The starting design is an antibody Fv modelled against a winged helix DNA-binding protein, with loops from both of its chains resting on the target.

Target sequence: MSESHNDDVLWIMHMIMHRYRAKQFELLRDGNYDITHMEAKVLSYLGRYPGAVQGDLSRFMERDKAQLARLIKGLRDKSLLTSDPDAVDRRIMRLTLTEAGREVKKIMHLQGQELKKVAIEGLSEEEHQQLLSLVRRVYDNFEQQ

Starting design: VH: EVQLLESGGDLIQPGGSLRLSCAASGVRLSKHPMSWVRQAPGKGLEWVSIISAAGNTAYADSVKGRFTISRDNSKNTLYLQMHSLRAEDTAVYYCARYSFPLNEVVWGKGTTVTVSS VL: DIVMTQSPSFLSASVGDRVTITCRASQGIDDSLAWYQQKPGKAPKLLIQAADTLASGVPSRFSGSGSGTEFTLTISSLQPEDFATYYCQQFSLQSTTFGQGTKVEIK

Predicted starting complex, target first:
């Protein structure tokens, strides 16, 4: 076969994200924060959108209700988030980070800032902007599907 | 690329009704939270309404009961239905789309609503 | 609704100055805060999201900091194109209120 993984932009992007996520969670495990990658993604979202409802999170996570319910239960059991009925429509469950959840999110944010520096090390400003432009164009192709 | 284009702004008398449209291209409207933000002449930005990706809505106190935000996914278009318009509703109205994955907010160019007798 | 209060409302500065704008929330909002730049006749432009995350294509002289109720936008070395009005916005899917704005003008 003449085709290789080195020529596949999507494969390389996948491997980049795999390594990025592994590095991001090393500190969490060393600090006794026992959460999964998907649980960490939920915490990142909730910090940006306080009081988000489960339906908004399901769309962001691209997961069905049952998968999301298990993630929420896991985070609730770890005391990293709470769920409460909406004050106006009590059939709607609102999700809020606890203080412990916000601390985990803070650690994830700091790790991410360090990894950004590593990722672009050695790139000129022009090269960095070219990469952003190209990757955004690739991302945009999927947003139209 | 993602583009937003507002339309439907007009000169209208107090008490009138108007529907603003925001046509989106380069993205499916239903995947993202969207909002209406207005700016009166010489004034700052004022949030008007938001609709979440899941379809939940919220409104500023100044427009509750008079304005309705909605989305038509088949036309990839956001709407703001305005009733009982007042002079203080005079503003440029922007639509905005929020993208968590890209850390980005895309703004339209705005459409002008003037409420005057 | 959460009230966002910016200070100062007006700032006169020279090219090359370090500029700092402060935004205070009436209640805790964690880091759910964005900063925008707006020039006359134009739509706002996102500078910072999540209190400290620089938006795509925004120069590195812009930075943000803060959490809870106190937030700061800093321009490390003011450039001619930076003279504009700046707004903070708290983001919640229940409301997304703005500060009143800070106009930065050339001295």
């Amino acid at each position: 076969m003449s085709e290789s993984h080195n020529d596949d932009v999507l494969w390389i992007m996948h491997m980049i994200m795999h390594r990025y996520r592994a590095k991001q969670f090393e500190l969490l495990r060393d600090g006794n924060y026992d959460i999964t990658h998907m649980e960490a993604k939920v915490l990142s979202y909730l910090g940006r959108y306080p009081g988000a409802v489960q339906g908004d999170l399901s769309r962001f996570m691209e997961r069905d209700k049952a998968q999301l319910a298990r993630l929420i239960k896991g985070l609730r059991d770890k005391s990293l988030l709470t769920s409460d009925p909406d004050a106006v429509d009590r059939r709607i469950m609102r999700l809020t980070l606890t203080e412990a959840g916000r601390e985990v999110k803070k650690i994830m944010h700091l790790q991410g800032q360090e990894l950004k520096k590593v990722a672009i090390e050695g790139l000129s400003e022009e090269e960095h902007q070219q990469l952003l432009s190209l990757v955004r164009r690739v991302y945009d192709n999927f947003e139209q599907q | 690329e993602v583009q937003l284009l507002e339309s439907g702004g007009d000169l209208i008398q107090p008490g009138g009704s108007l529907r603003l449209s925001c046509a989106a291209s380069g993205v499916r409207l239903s995947k993202h939270p969207m909002s209406w933000v207005r700016q009166a002449p010489g004034k700052g930005l004022e949030w008007v309404s938001i609709i979440s990706a899941a379809g939940n809505t919220a409104y500023a106190d100044s427009v509750k009961g008079r304005f309705t935000i909605s989305r038509d996914n088949s036309k990839n278009t956001l709407y703001l239905q305005m009733h009982s318009l007042r002079a203080e509703d005079t503003a440029v109205y922007y639509c905005a789309r929020y993208s968590f994955p890209l850390n980005e907010v895309v703004w339209g160019k705005g459409t002008t609503v003037t409420v005057s007798s | 609704d959460i009230v966002m209060t910016q200070s100062p409302s007006f700032l006169s500065a020279s090219v090359g100055d370090r500029v700092t704008i402060t935004c205070r929330a009436s209640q805790g909002i964690d880091d759910s805060l964005a900063w925008y730049q707006q020039k006359p006749g134009k739509a706002p432009k996102l500078l910072i999201q999540a209190a400290d995350t620089l938006a795509s294509g925004v120069p590195s002289r812009f930075s943000g900091s803060g959490s809870g109720t106190e937030f700061t936008l800093t321009i490390s070395s003011l450039q001619p194109e930076d003279f504009a009005t700046y707004y903070c916005q708290q983001f919640s899917l229940q409301s997304t209120t703005f500060g009143q704005g800070t106009k930065v003008e050339i001295k």

Antibody residues carry the prefix H: (heavy) or L: (light), target residues carry none, and numbering is sequential along each chain. Every structure here is predicted, and every verdict on binding is computed from those structures rather than measured.

At the centre, H:F100, L:F91 and L:L93 gather around Y49, while CDR-H2 lies against G55, D56 and R59. Salt bridges flank this core, joining H:E104 to R136, L:D30 to R102 and L:D31 to K105.

The first mutant combines H to Y at position H:32 with D to Y at position L:30, and the predicted gain is large. In CDR-H1, tyrosine keeps the hydrogen bond that histidine makes to E143. In CDR-L1, the salt bridge to R102 gives way to a ring lying against that arginine, a common pairing in protein interfaces. L:S92 also settles against P50, while L:S32 loses its hydrogen bond to the G47 backbone. Neither mutation can be credited alone, and both pass into the current lead.

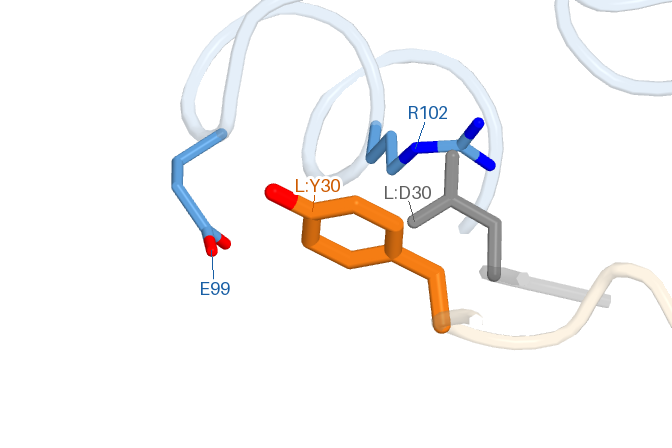
D to Y at position L:30 beside E99 and R102, with the old side chain gray, the new one orange and target residues blue. Throughout, dashed lines are the polar contacts of just the one model drawn; the description keeps to bonds found in a majority of the models.

With P to V at position H:33, predicted affinity is essentially unchanged. Both small nonpolar residues rest against Y49 from CDR-H1. The backbone hydrogen bond from H:F100 to Y49 and the contact of H:P101 with Y139 disappear at no evident cost. Proline stays.

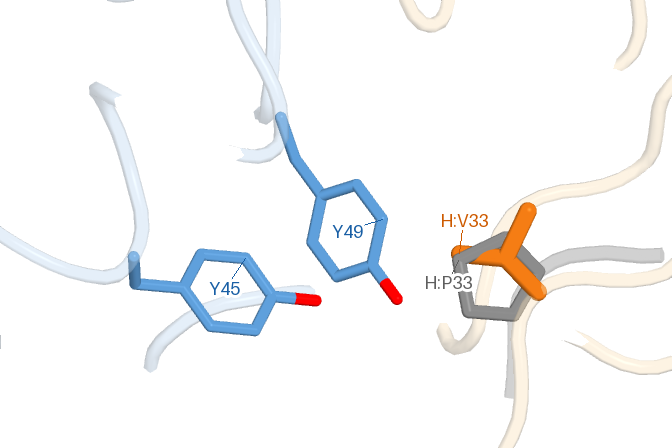
P to V at position H:33, with Y45 and Y49.

K to R at position H:31 is predicted to be harmless but no improvement, and is not kept. Arginine preserves this CDR-H1 residue's salt bridge to E62 and adds some packing there, suggesting that either positive side chain serves.

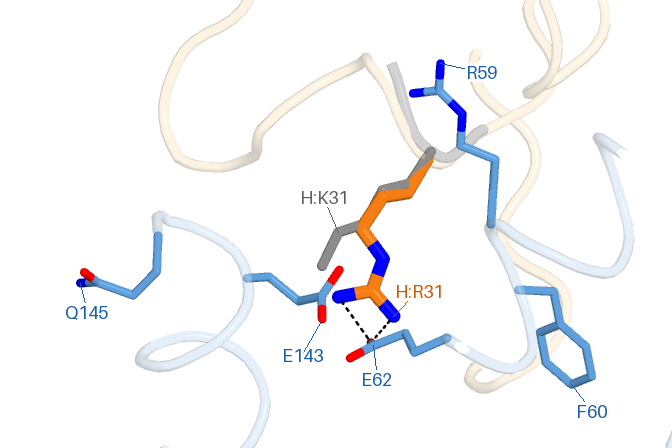
K to R at position H:31, with R59, F60, E62, E143 and Q145.

A to K at position H:53, in CDR-H2, is predicted to be severely damaging. Alanine sits against R59 and forms backbone hydrogen bonds with D56 and R59, whereas the lysine mutant cannot be placed reliably on the target. A positive charge beside R59 is a plausible cause, though there are no dependable new contacts to confirm it.

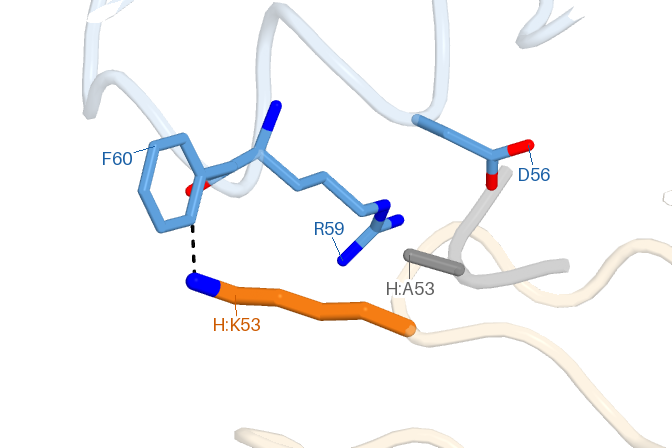
A to K at position H:53, with D56, R59 and F60.

With A to L at position H:53, the modelled interface improves. Leucine keeps the backbone hydrogen bond to D56, gives up the one to R59, and lies against both R59 and F60. H:F100 withdraws from S44, Y45 and F60, while H:Y32 gains a hydrogen bond to Y139 and H:N56 meets V53. The site evidently has room for a larger residue, so lysine's difficulty is more likely charge than size. Leucine joins the current lead.

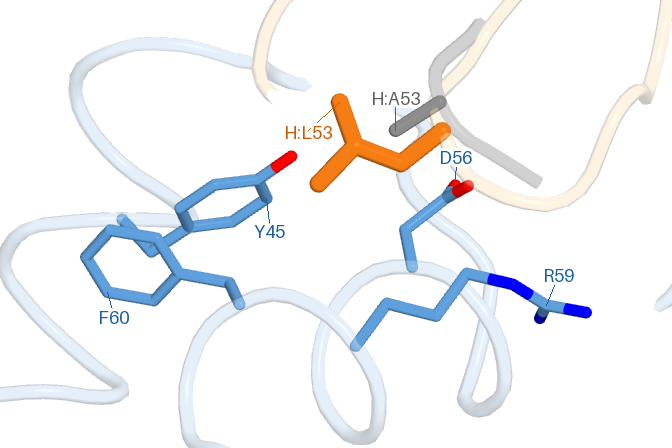
A to L at position H:53, with Y45, D56, R59 and F60.

On this background, P to V at position H:33 is again predicted to be neutral. Valine still touches Y49. CDR-H3 trades contacts, with H:F100 regaining S44, Y45 and F60 as H:P101 leaves R48 and Y49 and H:Y98 loses its backbone hydrogen bond to Y49. Proline is retained.

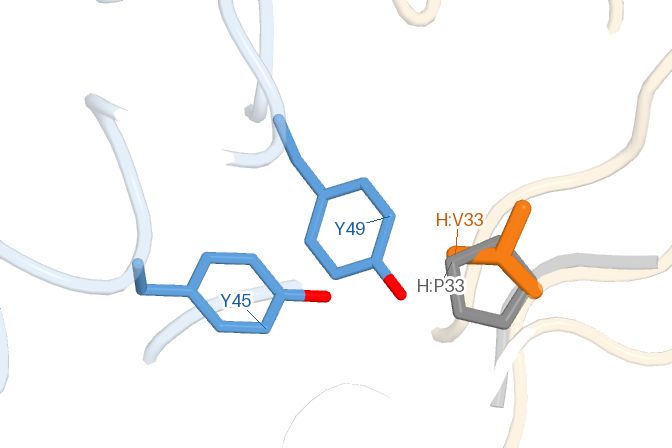
P to V at position H:33, shown with Y45 and Y49.

S to W at position L:92, in CDR-L3, brings a predicted loss and is dropped. Tryptophan rests on P50 just as serine does, finding no new partner for its bulk. Some contacts form elsewhere, but H:N56 leaves V53, H:P101 leaves R48, and H:Y98 loses its bond to Y49. The large ring may be unsettling the fit of the other loops.

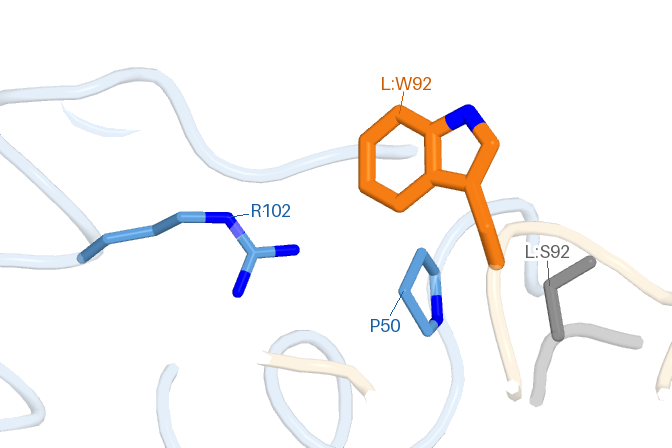
S to W at position L:92, with P50 and R102.

When T to S at position L:53 accompanies F to L at position L:91, predicted affinity decreases sharply. The CDR-L2 threonine only grazes H109, and serine has no consistent partner. In CDR-L3, phenylalanine lies against Y49, whereas leucine merely brushes R48, Y49 and P50; H:P33 also loses Y49. Looser packing around that tyrosine is the likelier explanation, although the mutations are not tested separately. Neither is kept.

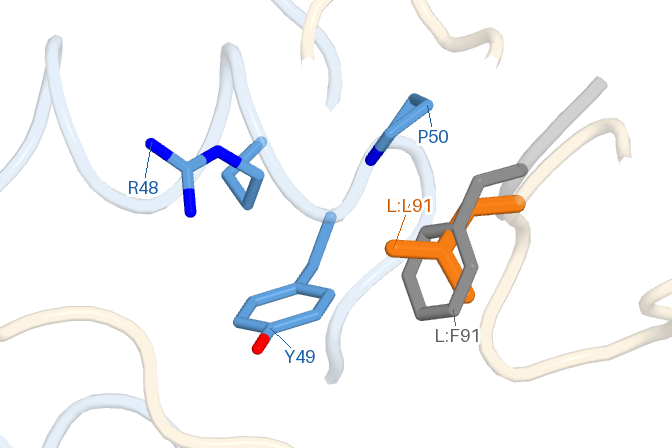
F to L at position L:91, with R48, Y49 and P50.

F to L at position H:100 together with F to Y at position L:91 is predicted to be tolerated, without advantage. The CDR-H3 leucine keeps R48 and reaches Y45 and F60, but gives up both packing and a backbone hydrogen bond with Y49. The tyrosine moves from Y49 to R48, which H:Y98 now also touches. These new contacts may offset the old ones, so direct packing on Y49 seems partly replaceable. The current lead keeps both phenylalanines.

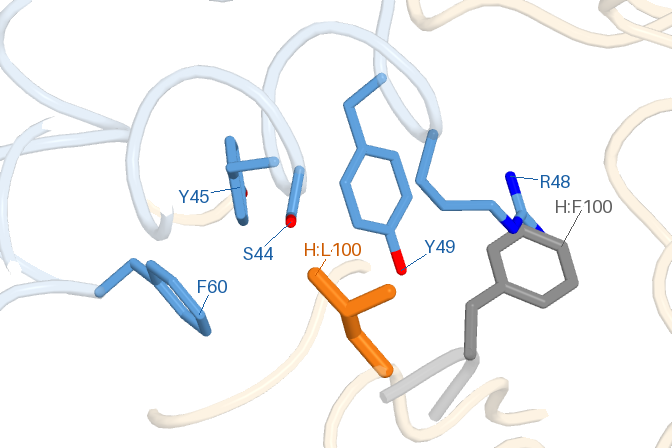
F to L at position H:100, with S44, Y45, R48, Y49 and F60.

The modelled interface deteriorates greatly with A to V at position H:54 plus L to P at position L:93. In CDR-H2, valine reproduces alanine's contacts with G55 and D56. In CDR-L3, leucine covers Y49, G51 and A52 and shares a backbone hydrogen bond with P50, but proline retains only G51. Proline lacks an amide hydrogen and constrains the loop, making it the stronger suspect, though valine cannot be cleared. Both are discarded.

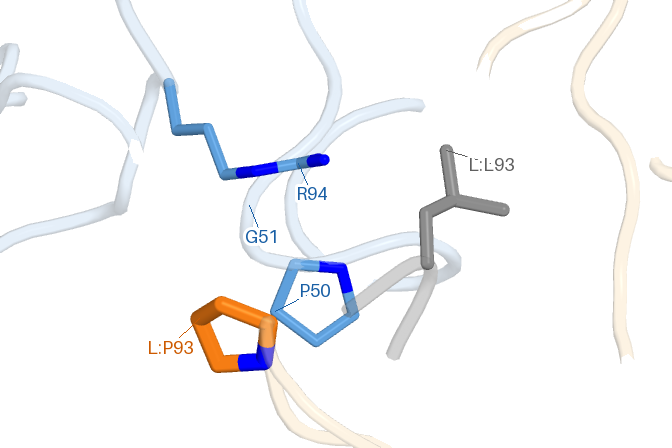
L to P at position L:93, with P50, G51 and R94 and the old binder laid onto the new pose.

Pairing R to Y at position H:28 with P to R at position H:101 gives a large predicted loss. In the current lead, the CDR-H1 arginine lies along Q144 and Q145 and makes a backbone hydrogen bond with E143, while the CDR-H3 proline nestles against R48 and Y49. The mutant's placement is too uncertain to read. An added arginine near R48 could be repelled, but the blame cannot be assigned, and neither change is kept.

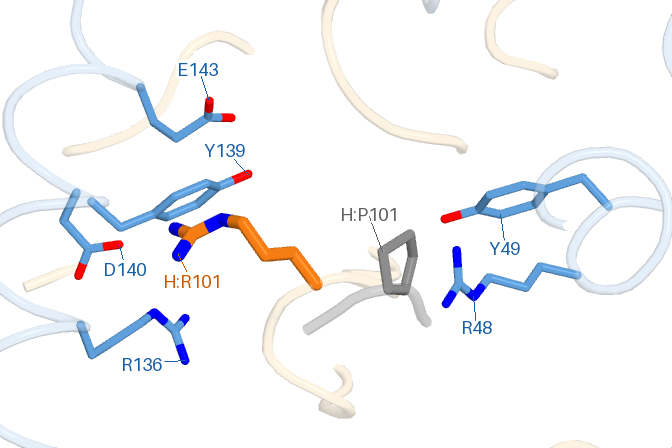
P to R at position H:101, laid onto the earlier design's pose, with R48, Y49, R136, Y139, D140 and E143.

N to V at position H:56, in CDR-H2, is predicted to be advantageous. Asparagine touches V53, and valine reaches both V53 and I92, while L:L93 gains a backbone hydrogen bond to R94. A branched hydrocarbon probably suits these nonpolar loop residues better than an amide does. This mutant becomes the current lead.

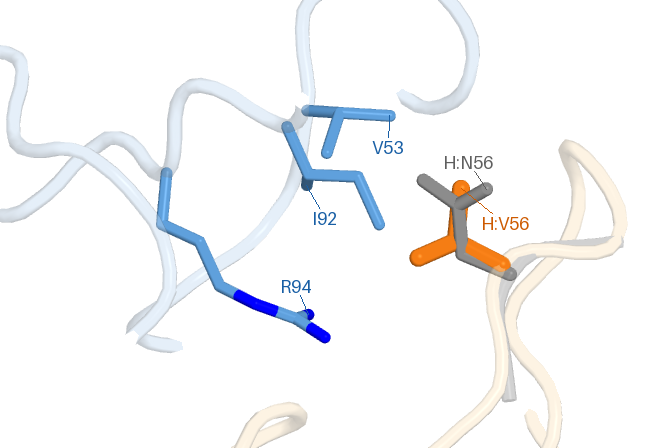
N to V at position H:56, with V53, I92 and R94.

For S to Y at position L:92, predicted affinity decreases. Tyrosine abandons serine's contact with P50 and lies against R102. Although L:Q49 gains a hydrogen bond to R48, both L:F91 and L:L93 lose Y49. As with tryptophan, a large ring here appears to disturb the surrounding packing, and serine remains.

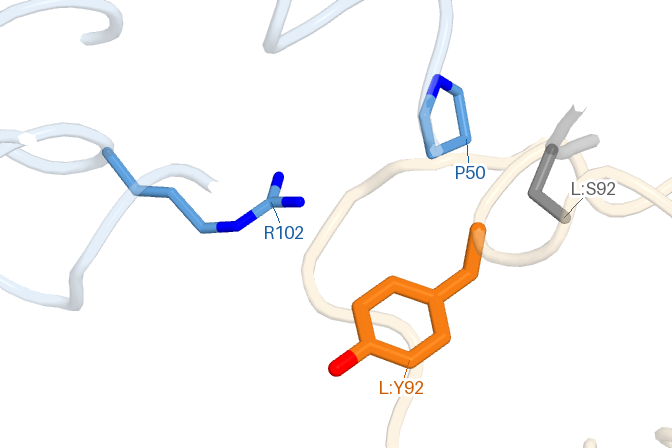
S to Y at position L:92, with P50 and R102 and the old binder laid onto the new pose.

T to G at position H:57 leaves the modelled interface about as good as before and is not adopted. Either residue only skims R94, so this CDR-H2 side chain probably contributes little.

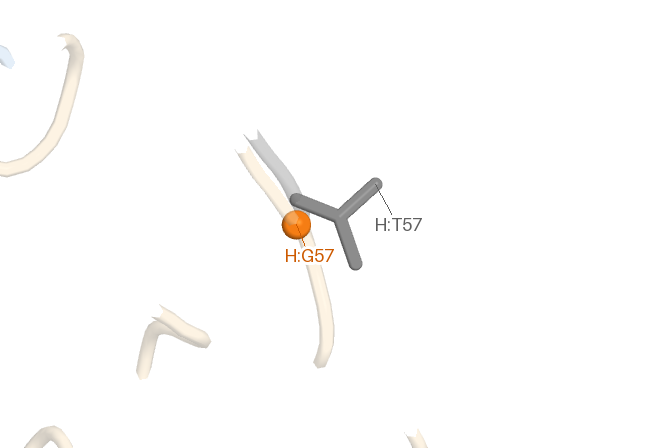
T to G at position H:57, with no target residue close enough to be drawn.

G to A at position H:26, in CDR-H1, makes no appreciable predicted difference. A glancing contact with Q144 becomes a backbone hydrogen bond, while H:K31 loses the salt bridge it now makes with E143. The two effects may cancel, and glycine stays.

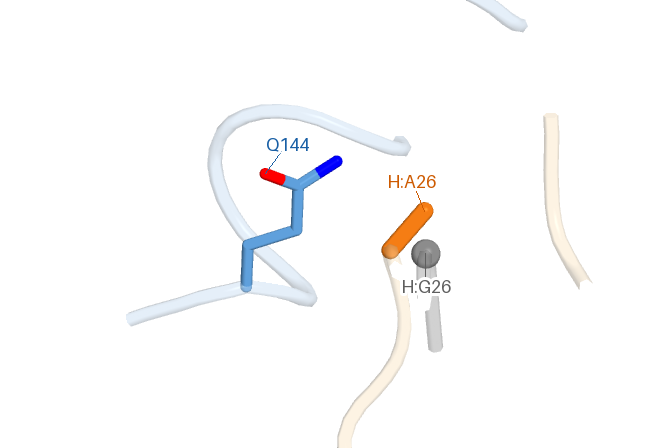
G to A at position H:26, with Q144.

P to E at position H:101 combined with S to L at position L:92 is predicted to be harmless overall. Glutamate exchanges proline's packing on R48 and Y49 for a hydrogen bond to Y49 and contact with F60. Leucine only brushes P50, G51 and R102. Elsewhere L:Y30 gains a hydrogen bond to E99, but H:V56 leaves I92 and L:D31 loses a salt bridge to R102. One mutation could be masking the other, and the current lead is unchanged.

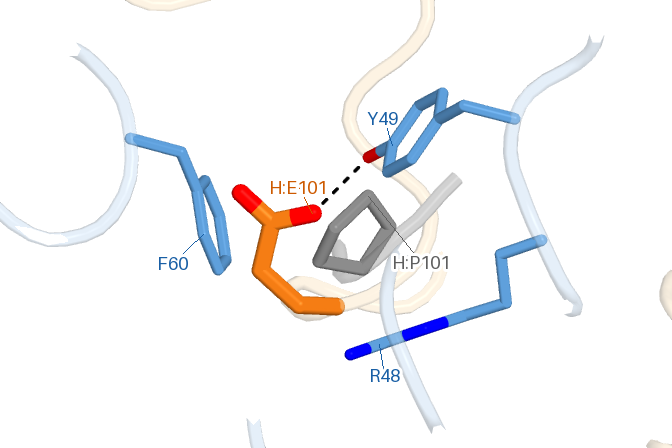
P to E at position H:101, with R48, Y49 and F60.

D to F at position L:31 with S to R at position L:92 is predicted to be very harmful, and no trustworthy binding arrangement emerges. The CDR-L1 aspartate pairs with R102 and K105, and the serine rests on P50. Removing a negative charge and adding a positive one near this basic patch is plausibly unfavorable, though their shares are unknown. Neither is carried forward.

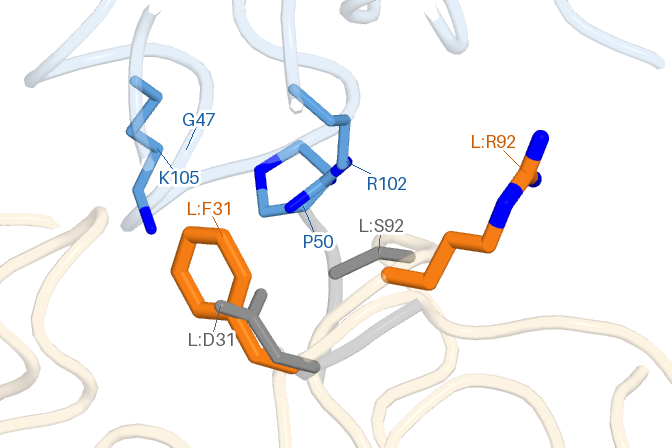
D to F at position L:31 and S to R at position L:92, laid onto the earlier design's pose, with G47, P50, R102 and K105.

The best design overall therefore carries H:Y32, H:L53, H:V56 and L:Y30. Its interface is confidently modelled and represents a large predicted gain over the start.

Final design: VH: EVQLLESGGDLIQPGGSLRLSCAASGVRLSKYPMSWVRQAPGKGLEWVSIISLAGVTAYADSVKGRFTISRDNSKNTLYLQMHSLRAEDTAVYYCARYSFPLNEVVWGKGTTVTVSS VL: DIVMTQSPSFLSASVGDRVTITCRASQGIYDSLAWYQQKPGKAPKLLIQAADTLASGVPSRFSGSGSGTEFTLTISSLQPEDFATYYCQQFSLQSTTFGQGTKVEIK

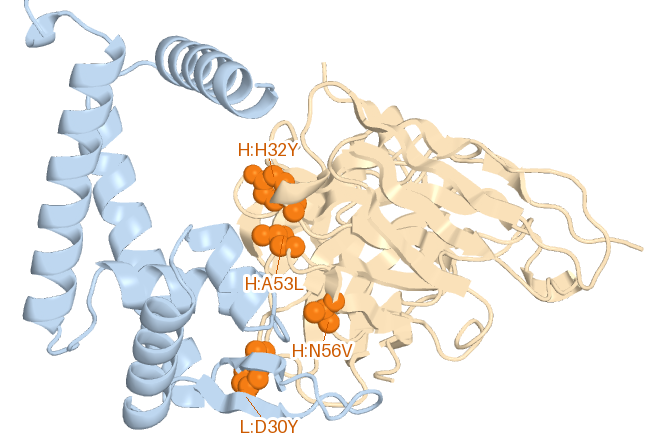
The whole final complex, with the target pale blue, the binder pale orange and side chains that differ from the start as orange spheres.

For this target, the predictions favor close nonpolar packing around R48, Y49 and P50, supplied by H:F100, H:P101, an aromatic ring at L:91 and leucine at L:93. Some rearrangement of this core is tolerated. The clearest single gains come from aliphatic side chains in CDR-H2: leucine at H:53 against R59 and F60, and valine at H:56 against V53 and I92, with the backbone hydrogen bonds to D56 intact. Tyrosines at H:32 and L:30 are favored as a pair, and the acidic L:D31 and H:E104 complement R102, K105 and R136.

The predictions argue against lysine at H:53 and large aromatic rings at L:92, where small serine fits well. With less certainty, because each comes with a second mutation, they also discourage leucine at L:91, proline at L:93, arginine at H:101 or L:92, and loss of the negative charge at L:31.